The binder covered a patch of strands and flanking loops on an antibiotic biosynthesis monooxygenase from an unclassified Streptomyces. The patch offered hydrophobic side chains, charged groups and exposed backbone, and the binder, a helical protein of 78 residues, met it mainly with helices 2 and 3. All structures and binding effects described here were computed, not measured.

Target sequence: MSEWLTGTAERSRAALDAVREQWATDRTPPGRLAQHVFLSLDGTGLFFYTQWTSDADHLAWARARRSGLVDRVDTLVPGIERPGLTRTRLVRSVVHDARRPARLFAVRRMPAAAAEAAVTPPAPGLLAAHLHVTPDGERAVVVTEWTDAAETGDTGAKWYTGLETGGLAC

Starting binder, the first baseline: MSEEARKRVEEMMNLIKERVIENYEQGDKDDAEELLIEIRLELKKRGFTDDLMMQATRYFFYVWDAVEEEKRRRGENQ

The two are predicted to dock like this:
């Protein structure tokens, strides 16, 4: 998963459009199961959330293709900050409602020791919590799915709109 | 949600349910991680778009946990 900081909603949309243009010219890499792109509610950036069959397939793509794609986006939308690409493994999901569509997504970063307490409790509008850990097991990233009933203003999380895949070909 | 989209989501959910139950009936052939990868690959093959994969993951764990709970009630695991 990775985060791109653009500073504004207008620049975030422009960056998303640039990424979509590059994907249209790029075939789906071997072993990519899904790619999700989220626009932050506060308009400061994007969140990229991808699933891969293996780390080897992910690293092969990162070495061969990602930097070229990123450079082309940076030509179109200069000055994007990328505080980090985080490789994680999904360890656990807690599901409260399997069927309702997700409208909002939240991302929280924390020490791995805090993660179980963060994913277990229900909350109004919470559909699921997905616990990811870094390879060293020290850090966690919790992705939560919500209805539009979520309280977004004071959770210690960064909030994102629904998926912006745009019906990309597989 | 359109009727077509609703039917597509139901098709996805039915496939997930069938695969999780089949895995259990085959003596827990795959663990959750392995089975989820296989299900995601099947969904991609059937033309399900990436925007549905988050819901697919959520529904997978819902069904997986239901099967694990049933196993506990029967005394099949620790």
């Amino acid at each position: 998963m990775s985060e791109w900081l653009t500073g504004t909603a207008e620049r975030s949309r422009a960056a998303l459009d640039a990424v979509r243009e590059q994907w249209a010219t790029d075939r789906t890499p071997p072993g990519r199961l899904a790619q999700h792109v989220f626009l932050s509610l506060d308009g400061t950036g994007l969140f990229f959330y991808t699933q891969w069959t293996s780390d080897a397939d992910h690293l092969a793509w990162a070495r061969a293709r990602r930097s070229g794609l990123v450079d082309r986006v940076d030509t179109l939308v200069p000055g994007i900050e990328r505080p980090g690409l985080t490789r994680t493994r999904l360890v656990r999901s807690v599901v409260h409602d399997a069927r309702r569509p997700a409208r909002l997504f939240a991302v929280r970063r924390m020490p791995a020791a805090a993660a179980e307490a963060a994913v277990t409790p229900p909350a109004p509008g919470l559909l699921a919590a997905h616990l990811h850990v870094t390879p060293d097991g020290e850090r966690a990233v919790v992705v939560t799915e919500w209805t539009d009933a979520a309280e977004t203003g004071d959770t210690g999380a960064k909030w994102y709109t629904g998926l912006e895949t745009g019906g990309l070909a597989c | 949600m359109s009727e077509e989209a609703r039917k597509r989501v139901e098709e996805m959910m039915n496939l997930i349910k069938e695969r999780v139950i089949e895995n259990y009936e085959q003596g827990d052939k795959d663990d959750a991680e392995e089975l989820l990868i296989e299900i995601r690959l099947e969904l991609k093959k059937r033309g399900f778009t990436d925007d549905l994969m988050m819901q697919a993951t959520r529904y997978f764990f819902y069904v997986w946990d239901a099967v694990e709970e049933e196993k506990r009630r029967r005394g099949e695991n620790q």

Step 1 made the edits E10->K and R58->G. Put simply, they were predicted to make the binder stick much less tightly. Binder E10, on helix 1, had no steady target contact. R58, on helix 3, had lain against target V95, A98, L127 and A128, hydrogen-bonded to the backbone of D97 and R100, and formed a salt bridge with E145. Glycine can do none of this and also destabilizes helices, so it was the likelier culprit. The variant had no reliable bound pose.

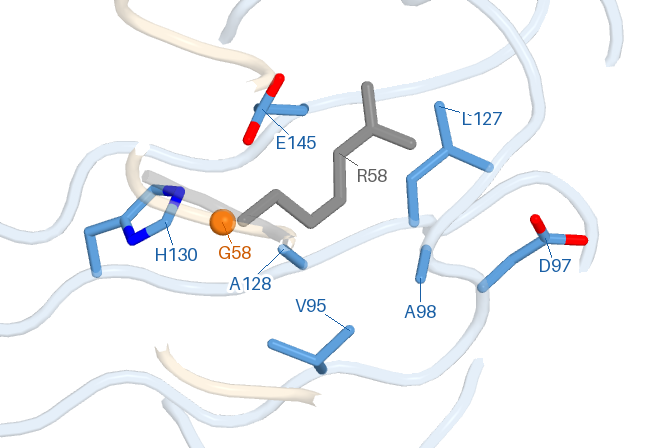
R58->G, overlaid on the earlier pose near target V95, D97 and E145, with the old side chain gray, the new one orange and target residues blue. In every panel, a dashed line is a polar contact in that particular model; only those that persist from model to model count as bonds in the text.

Step 2 brought L41->I, K44->D, D51->G and R58->M into the binder, sharply weakening predicted binding. On helix 2, L41 and K44 had both rested on target L33, while D51 on helix 3 only grazed the target. Methionine keeps much of arginine's length but lacks its charge and hydrogen-bond donors. No convincing complex emerged, and the blame could not be divided among the edits.

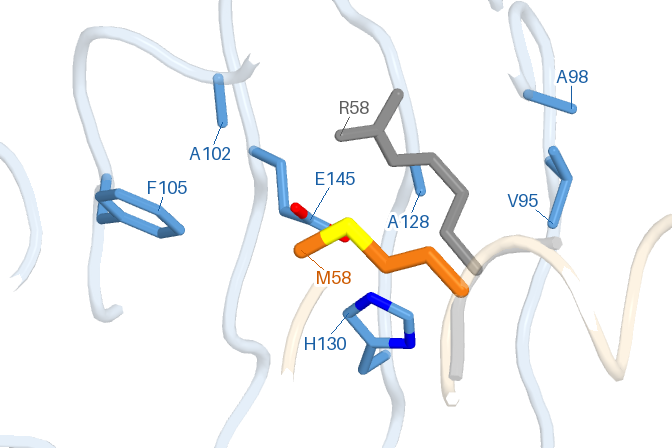
R58->M, overlaid on the earlier pose near target V95, A128 and E145.

With M13->L and R58->A in step 3, predicted binding fell steeply, and the binder found no dependable placement. Leucine was a mild replacement for M13, which had touched target R99. Alanine suits a helix but cannot reach target E145, suggesting that helix stability was not enough at binder position 58.

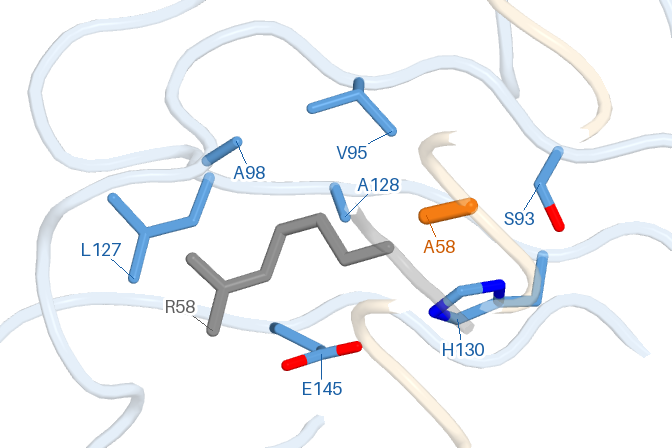
R58->A near target V95, L127 and E145.

In step 4, the binder with E33->L, M54->R, Y59->H and Y62->K was predicted to underperform the baseline badly. Its pose was uncertain. Binder E33 had formed a salt bridge with target R89, which leucine cannot do. M54 had nestled among target H36, Y49, F105, E145 and L163, a largely uncharged, aromatic setting that may suit arginine poorly. Both tyrosines had covered target A98. Any of these changes could have mattered.

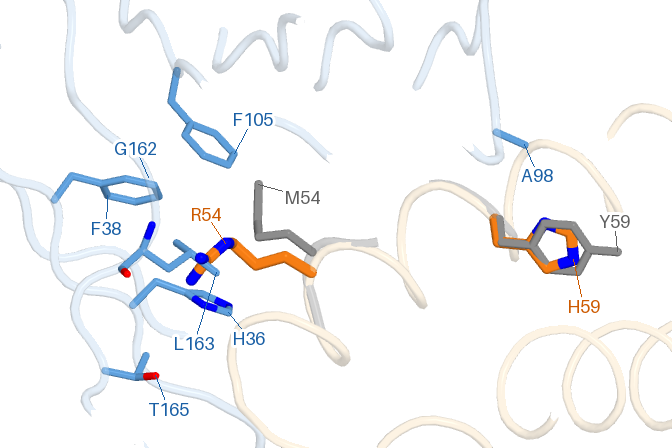
M54->R and Y59->H, overlaid on the earlier pose near target H36, A98 and F105.

Step 5 introduced R40->L and Q55->R. Put simply, the pair made the binder stick more tightly in the model, and it became the baseline. On helix 2, L40 kept its predecessor's contact with target L33 but left Q51, and leucine is a natural partner for another leucine. On helix 3, R55 retained the hydrogen bond to the target's R99 backbone and also reached P101.

Elsewhere, binder I37 met target T53 and binder T57 hydrogen-bonded to target Q51, while binder D50 lost its backbone bond to H36 and R58 lost touch with A98. Neither edit could be credited alone.

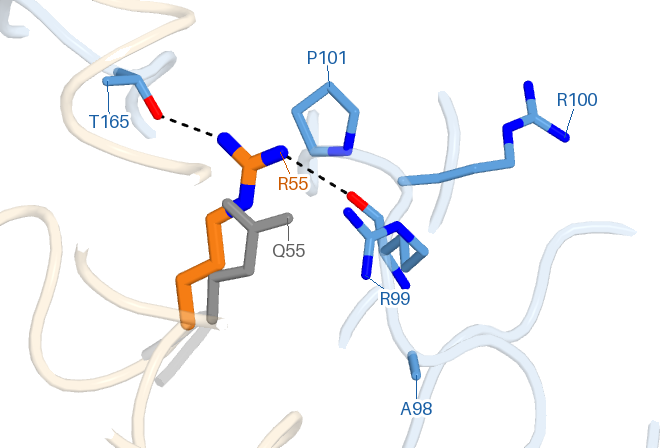
Q55->R near target R99, R100 and P101.

Step 6 placed M13->F and E68->Q in the binder, strengthening predicted binding, and both were carried forward. F13 lay against target R99 as methionine had, and binder Y59 now joined it. Aromatic rings pair well with arginine's flat, charged end, which might explain the gain. Position 68 made no steady contact before or after, but losing its charge could have helped too.

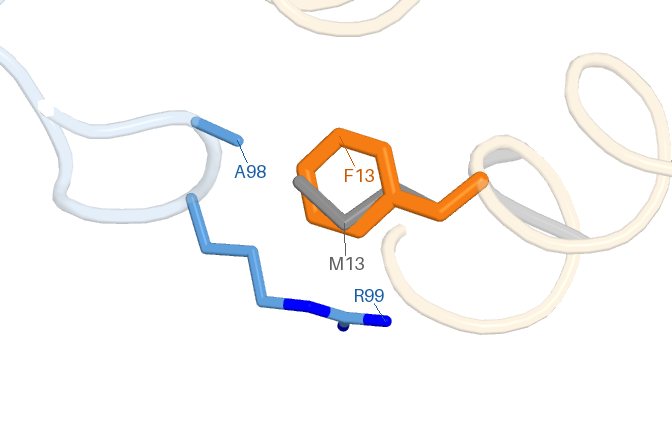
M13->F beside target A98 and R99.

With R6->L, L36->A, L40->K and R58->H in step 7, modelled binding weakened greatly, leaving no trustworthy pose. Binder R6 had no steady contact, and L36 only brushed target L90. Lysine put a charge back beside target L33, although the starting arginine had been accommodated there. Histidine, short and mostly neutral, probably could not replace R58's polar bonds.

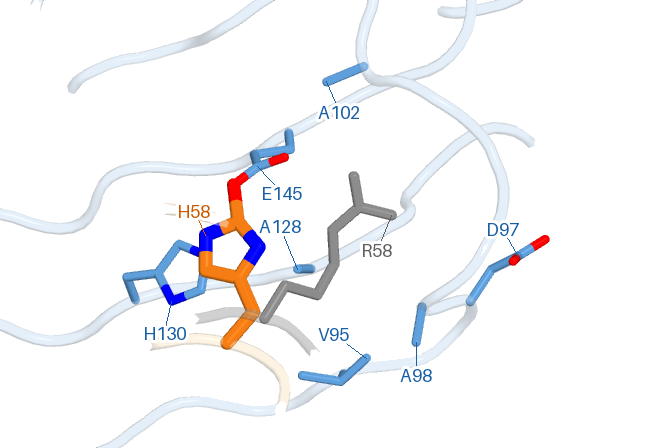
R58->H near target D97, A128 and E145.

In step 8, the binder with R6->W and R58->H was predicted to fall far short of the baseline. Again it had no settled pose, this time with L36 and L40 intact. Since binder R6 had no lasting hold on the target, the loss of R58 was the simplest explanation.

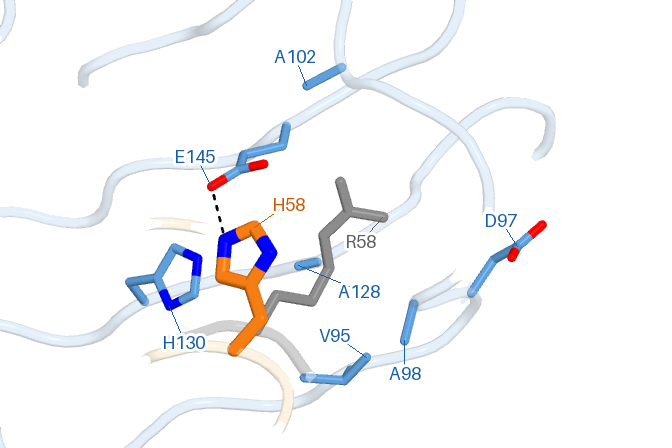
R58->H near target V95, H130 and E145.

Step 9 combined E10->V and K44->L. Put simply, the binder was expected to stick far less tightly, and it could not be placed with confidence. In this baseline, binder E10 formed a salt bridge with target R99, which valine cannot make. Leucine might seem a good substitute for K44 beside target L33, but lysine offers a long, greasy stem plus a charged tip. Either loss could have been responsible.

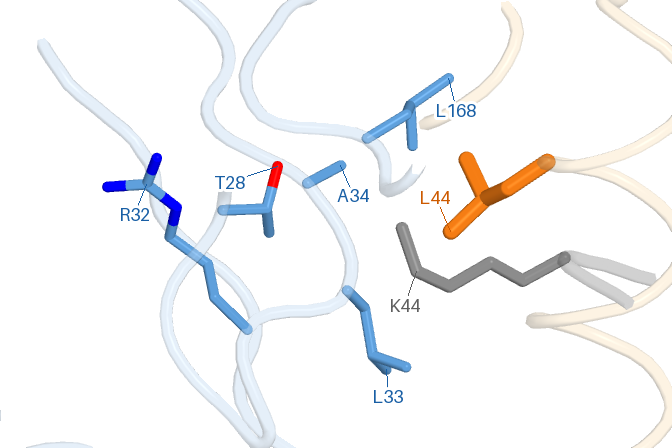
K44->L near target R32, L33 and L168.

Step 10 put R19->M and F61->W in the binder, leaving predicted binding about as it was, so neither was kept. Position 19 on helix 1 stayed clear of the target. On helix 3, the larger ring traded target L90 for V91 while keeping R92 and S93, and binder M54 lost contact with E145. The strand apparently accepted either ring.

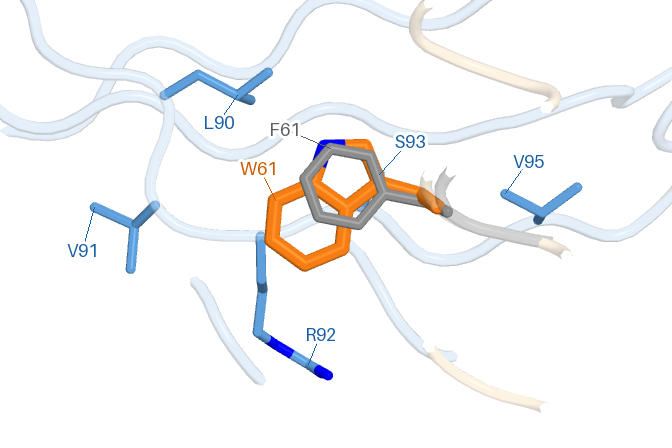
F61->W along target L90, V91, R92 and S93.

With A5->P, K44->E, F61->M and Y62->F in step 11, predicted binding dropped heavily. No credible pose remained. Proline could have disturbed helix 1, and glutamate reversed the charge at binder position 44. Methionine removed the ring lying on target L90, R92 and S93, while phenylalanine removed a hydroxyl near V95 and A98. These effects could not be separated.

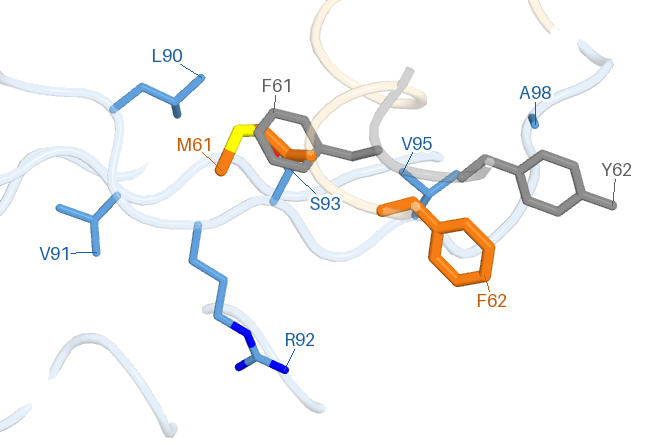
F61->M and Y62->F near target R92, S93 and V95.

In step 12, the binder with K45->R and D51->S roughly matched the baseline in predicted binding and was not adopted. Position 45 on helix 2 made no steady contact either way. Aspartate at 51 had skimmed target H36 and L168, and serine skimmed H36, L163 and T165. Binder M54 again lost E145. The charge at this peripheral position seemed dispensable.

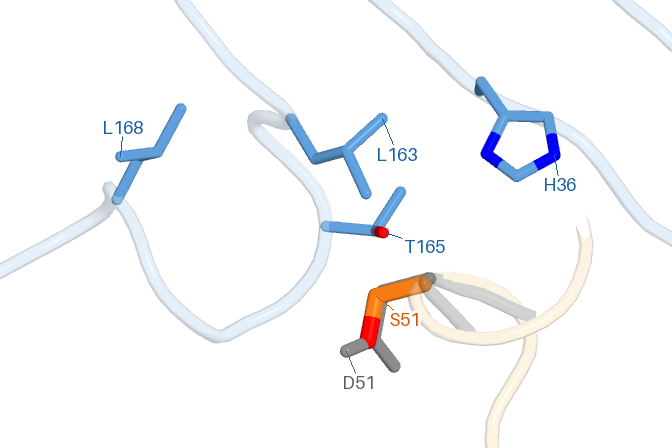
D51->S near target H36, L163 and T165.

Step 13 paired K44->D with M53->I. Put simply, they made the modelled binder stick much less tightly. Binder D44 left target L33 for L168, and I53 added H36 and L168 to methionine's contact with A34. Binder D50 gave up A34 and its hydrogen bond to the Q35 backbone, bonding to the G167 backbone instead, and binder M54 reached L163. The new contacts apparently did not make up for the weaker hold on the target's L33 to Q35 strand.

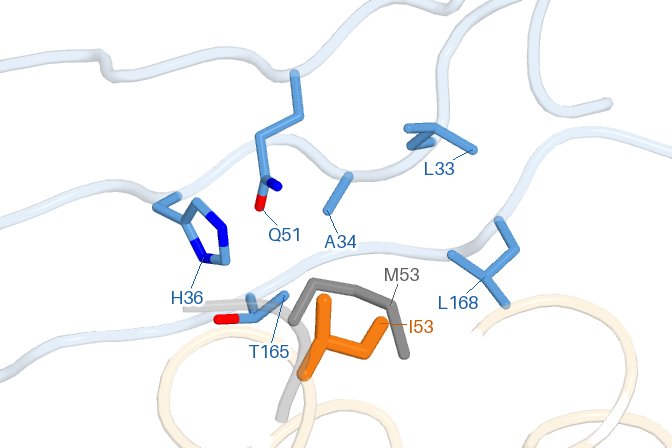
M53->I near target A34, H36 and L168.

Step 14 installed L40->Y and D51->W in the binder, greatly weakening predicted binding. Y40 kept target L33 and hydrogen-bonded to target Q51, while W51 settled against E164. However, binder L41 lost target T53, and M54 lost E145. The bulky rings may have disturbed the fit, but the contacts did not explain so large a drop.

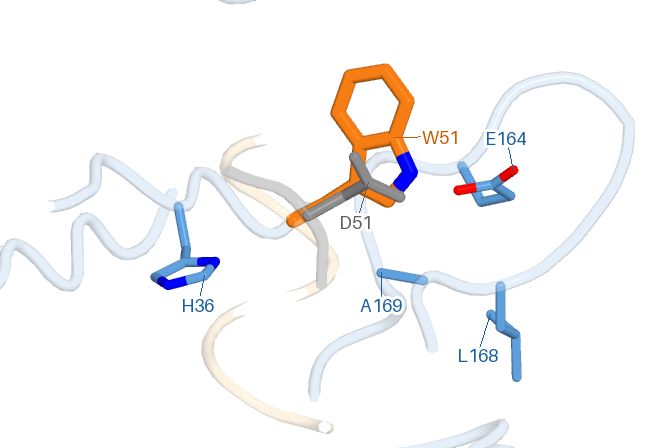
D51->W near target H36, E164 and L168.

With A5->T and M54->L in step 15, predicted binding held about steady, and the baseline stayed. Binder position 5 still only grazed target C170. L54 kept target F105 and E145 and exchanged H36 and Y49 for H130, suggesting that this pocket could take another hydrophobic side chain of similar size.

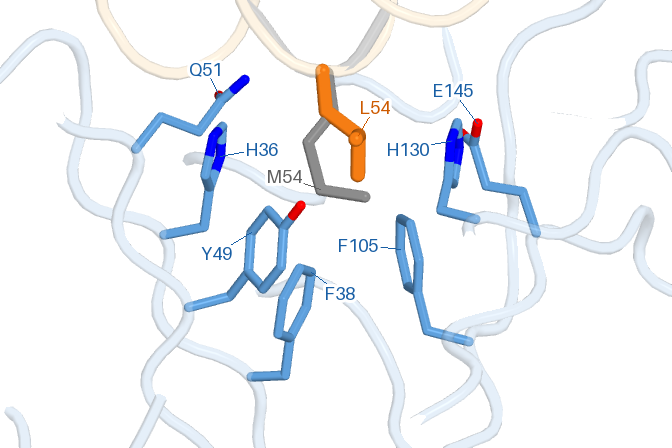
M54->L among target Y49, F105 and H130.

In step 16, the binder with K44->Y, M54->H, R55->Y and Y59->D was predicted to do far worse than the baseline. It had no well-defined pose. The edits replaced the lysine on target L33, put a polar ring in the F105 pocket, removed the arginine bonded to the R99 backbone, and took away the tyrosine covering A98 and R99. No single cause stood out.

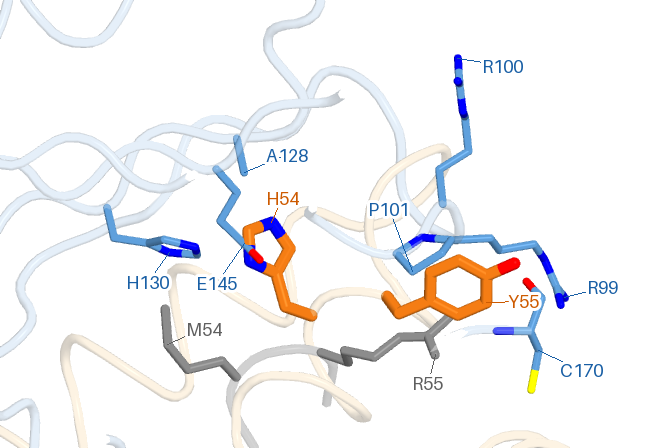
M54->H and R55->Y, overlaid on the earlier pose near target R99, P101 and E145.

Step 17 made the edits D28->G, D31->T, F61->W and D65->S. Put simply, they were predicted to make the binder stick more tightly, and they were kept. The loop positions 28 and 31 had no steady target contact, and position 65 barely reached target S93 before or after. W61 lay on target V91, R92 and S93, and binder M54 lost E145, just as in step 10, where the prediction had not improved. The contacts therefore did not explain the gain. Removing the aspartates may have helped through overall charge or loop shape.

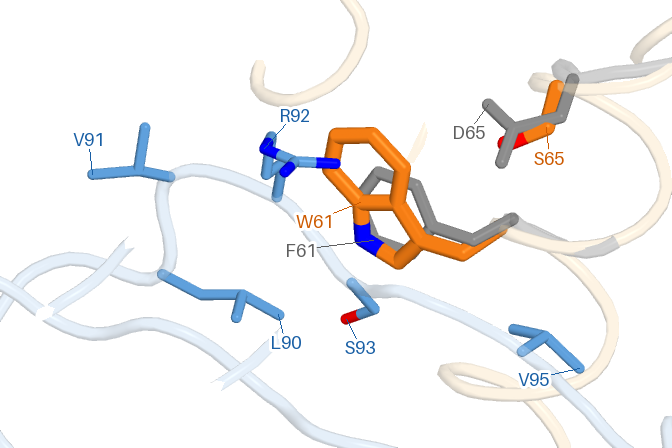
F61->W and D65->S near target V91, R92 and S93.

This was the best design, with a confidently modelled interface and much better predicted binding than the start. It carried M13->F, D28->G, D31->T, R40->L, Q55->R, F61->W, D65->S and E68->Q.

Final binder: MSEEARKRVEEMFNLIKERVIENYEQGGKDTAEELLIEILLELKKRGFTDDLMMRATRYFWYVWSAVQEEKRRRGENQ

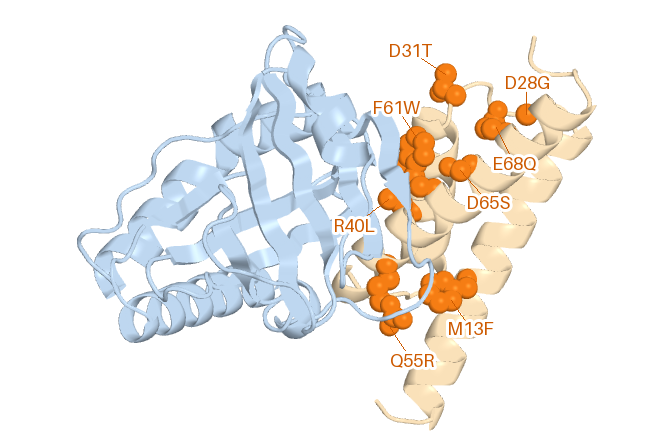
The final complex, with the target pale blue, the binder pale orange and side chains that differ from the start as orange spheres.

For this target, the predictions favor arginine at binder position 58 above all, pairing with target E145 and bonding to the D97 and R100 backbone. Every variant without it fared far worse, though each carried other edits. The same held for binder K44, beside target L33.

Around these, the models favor methionine or leucine at 54 against target F105, a large aromatic ring at 61 along R92 and S93, and leucines at 40 and 41 on L33. The target's A98 to P101 loop was best served by binder E10, F13, R55, Y59 and Y62. The best design also kept binder E33 paired with target R89 and D50 bonded to the Q35 backbone.

The changes to avoid, all judged from combined edits, are replacing R58 or K44, putting charged or polar side chains at 54, and adding bulky rings at 40 and 51 together.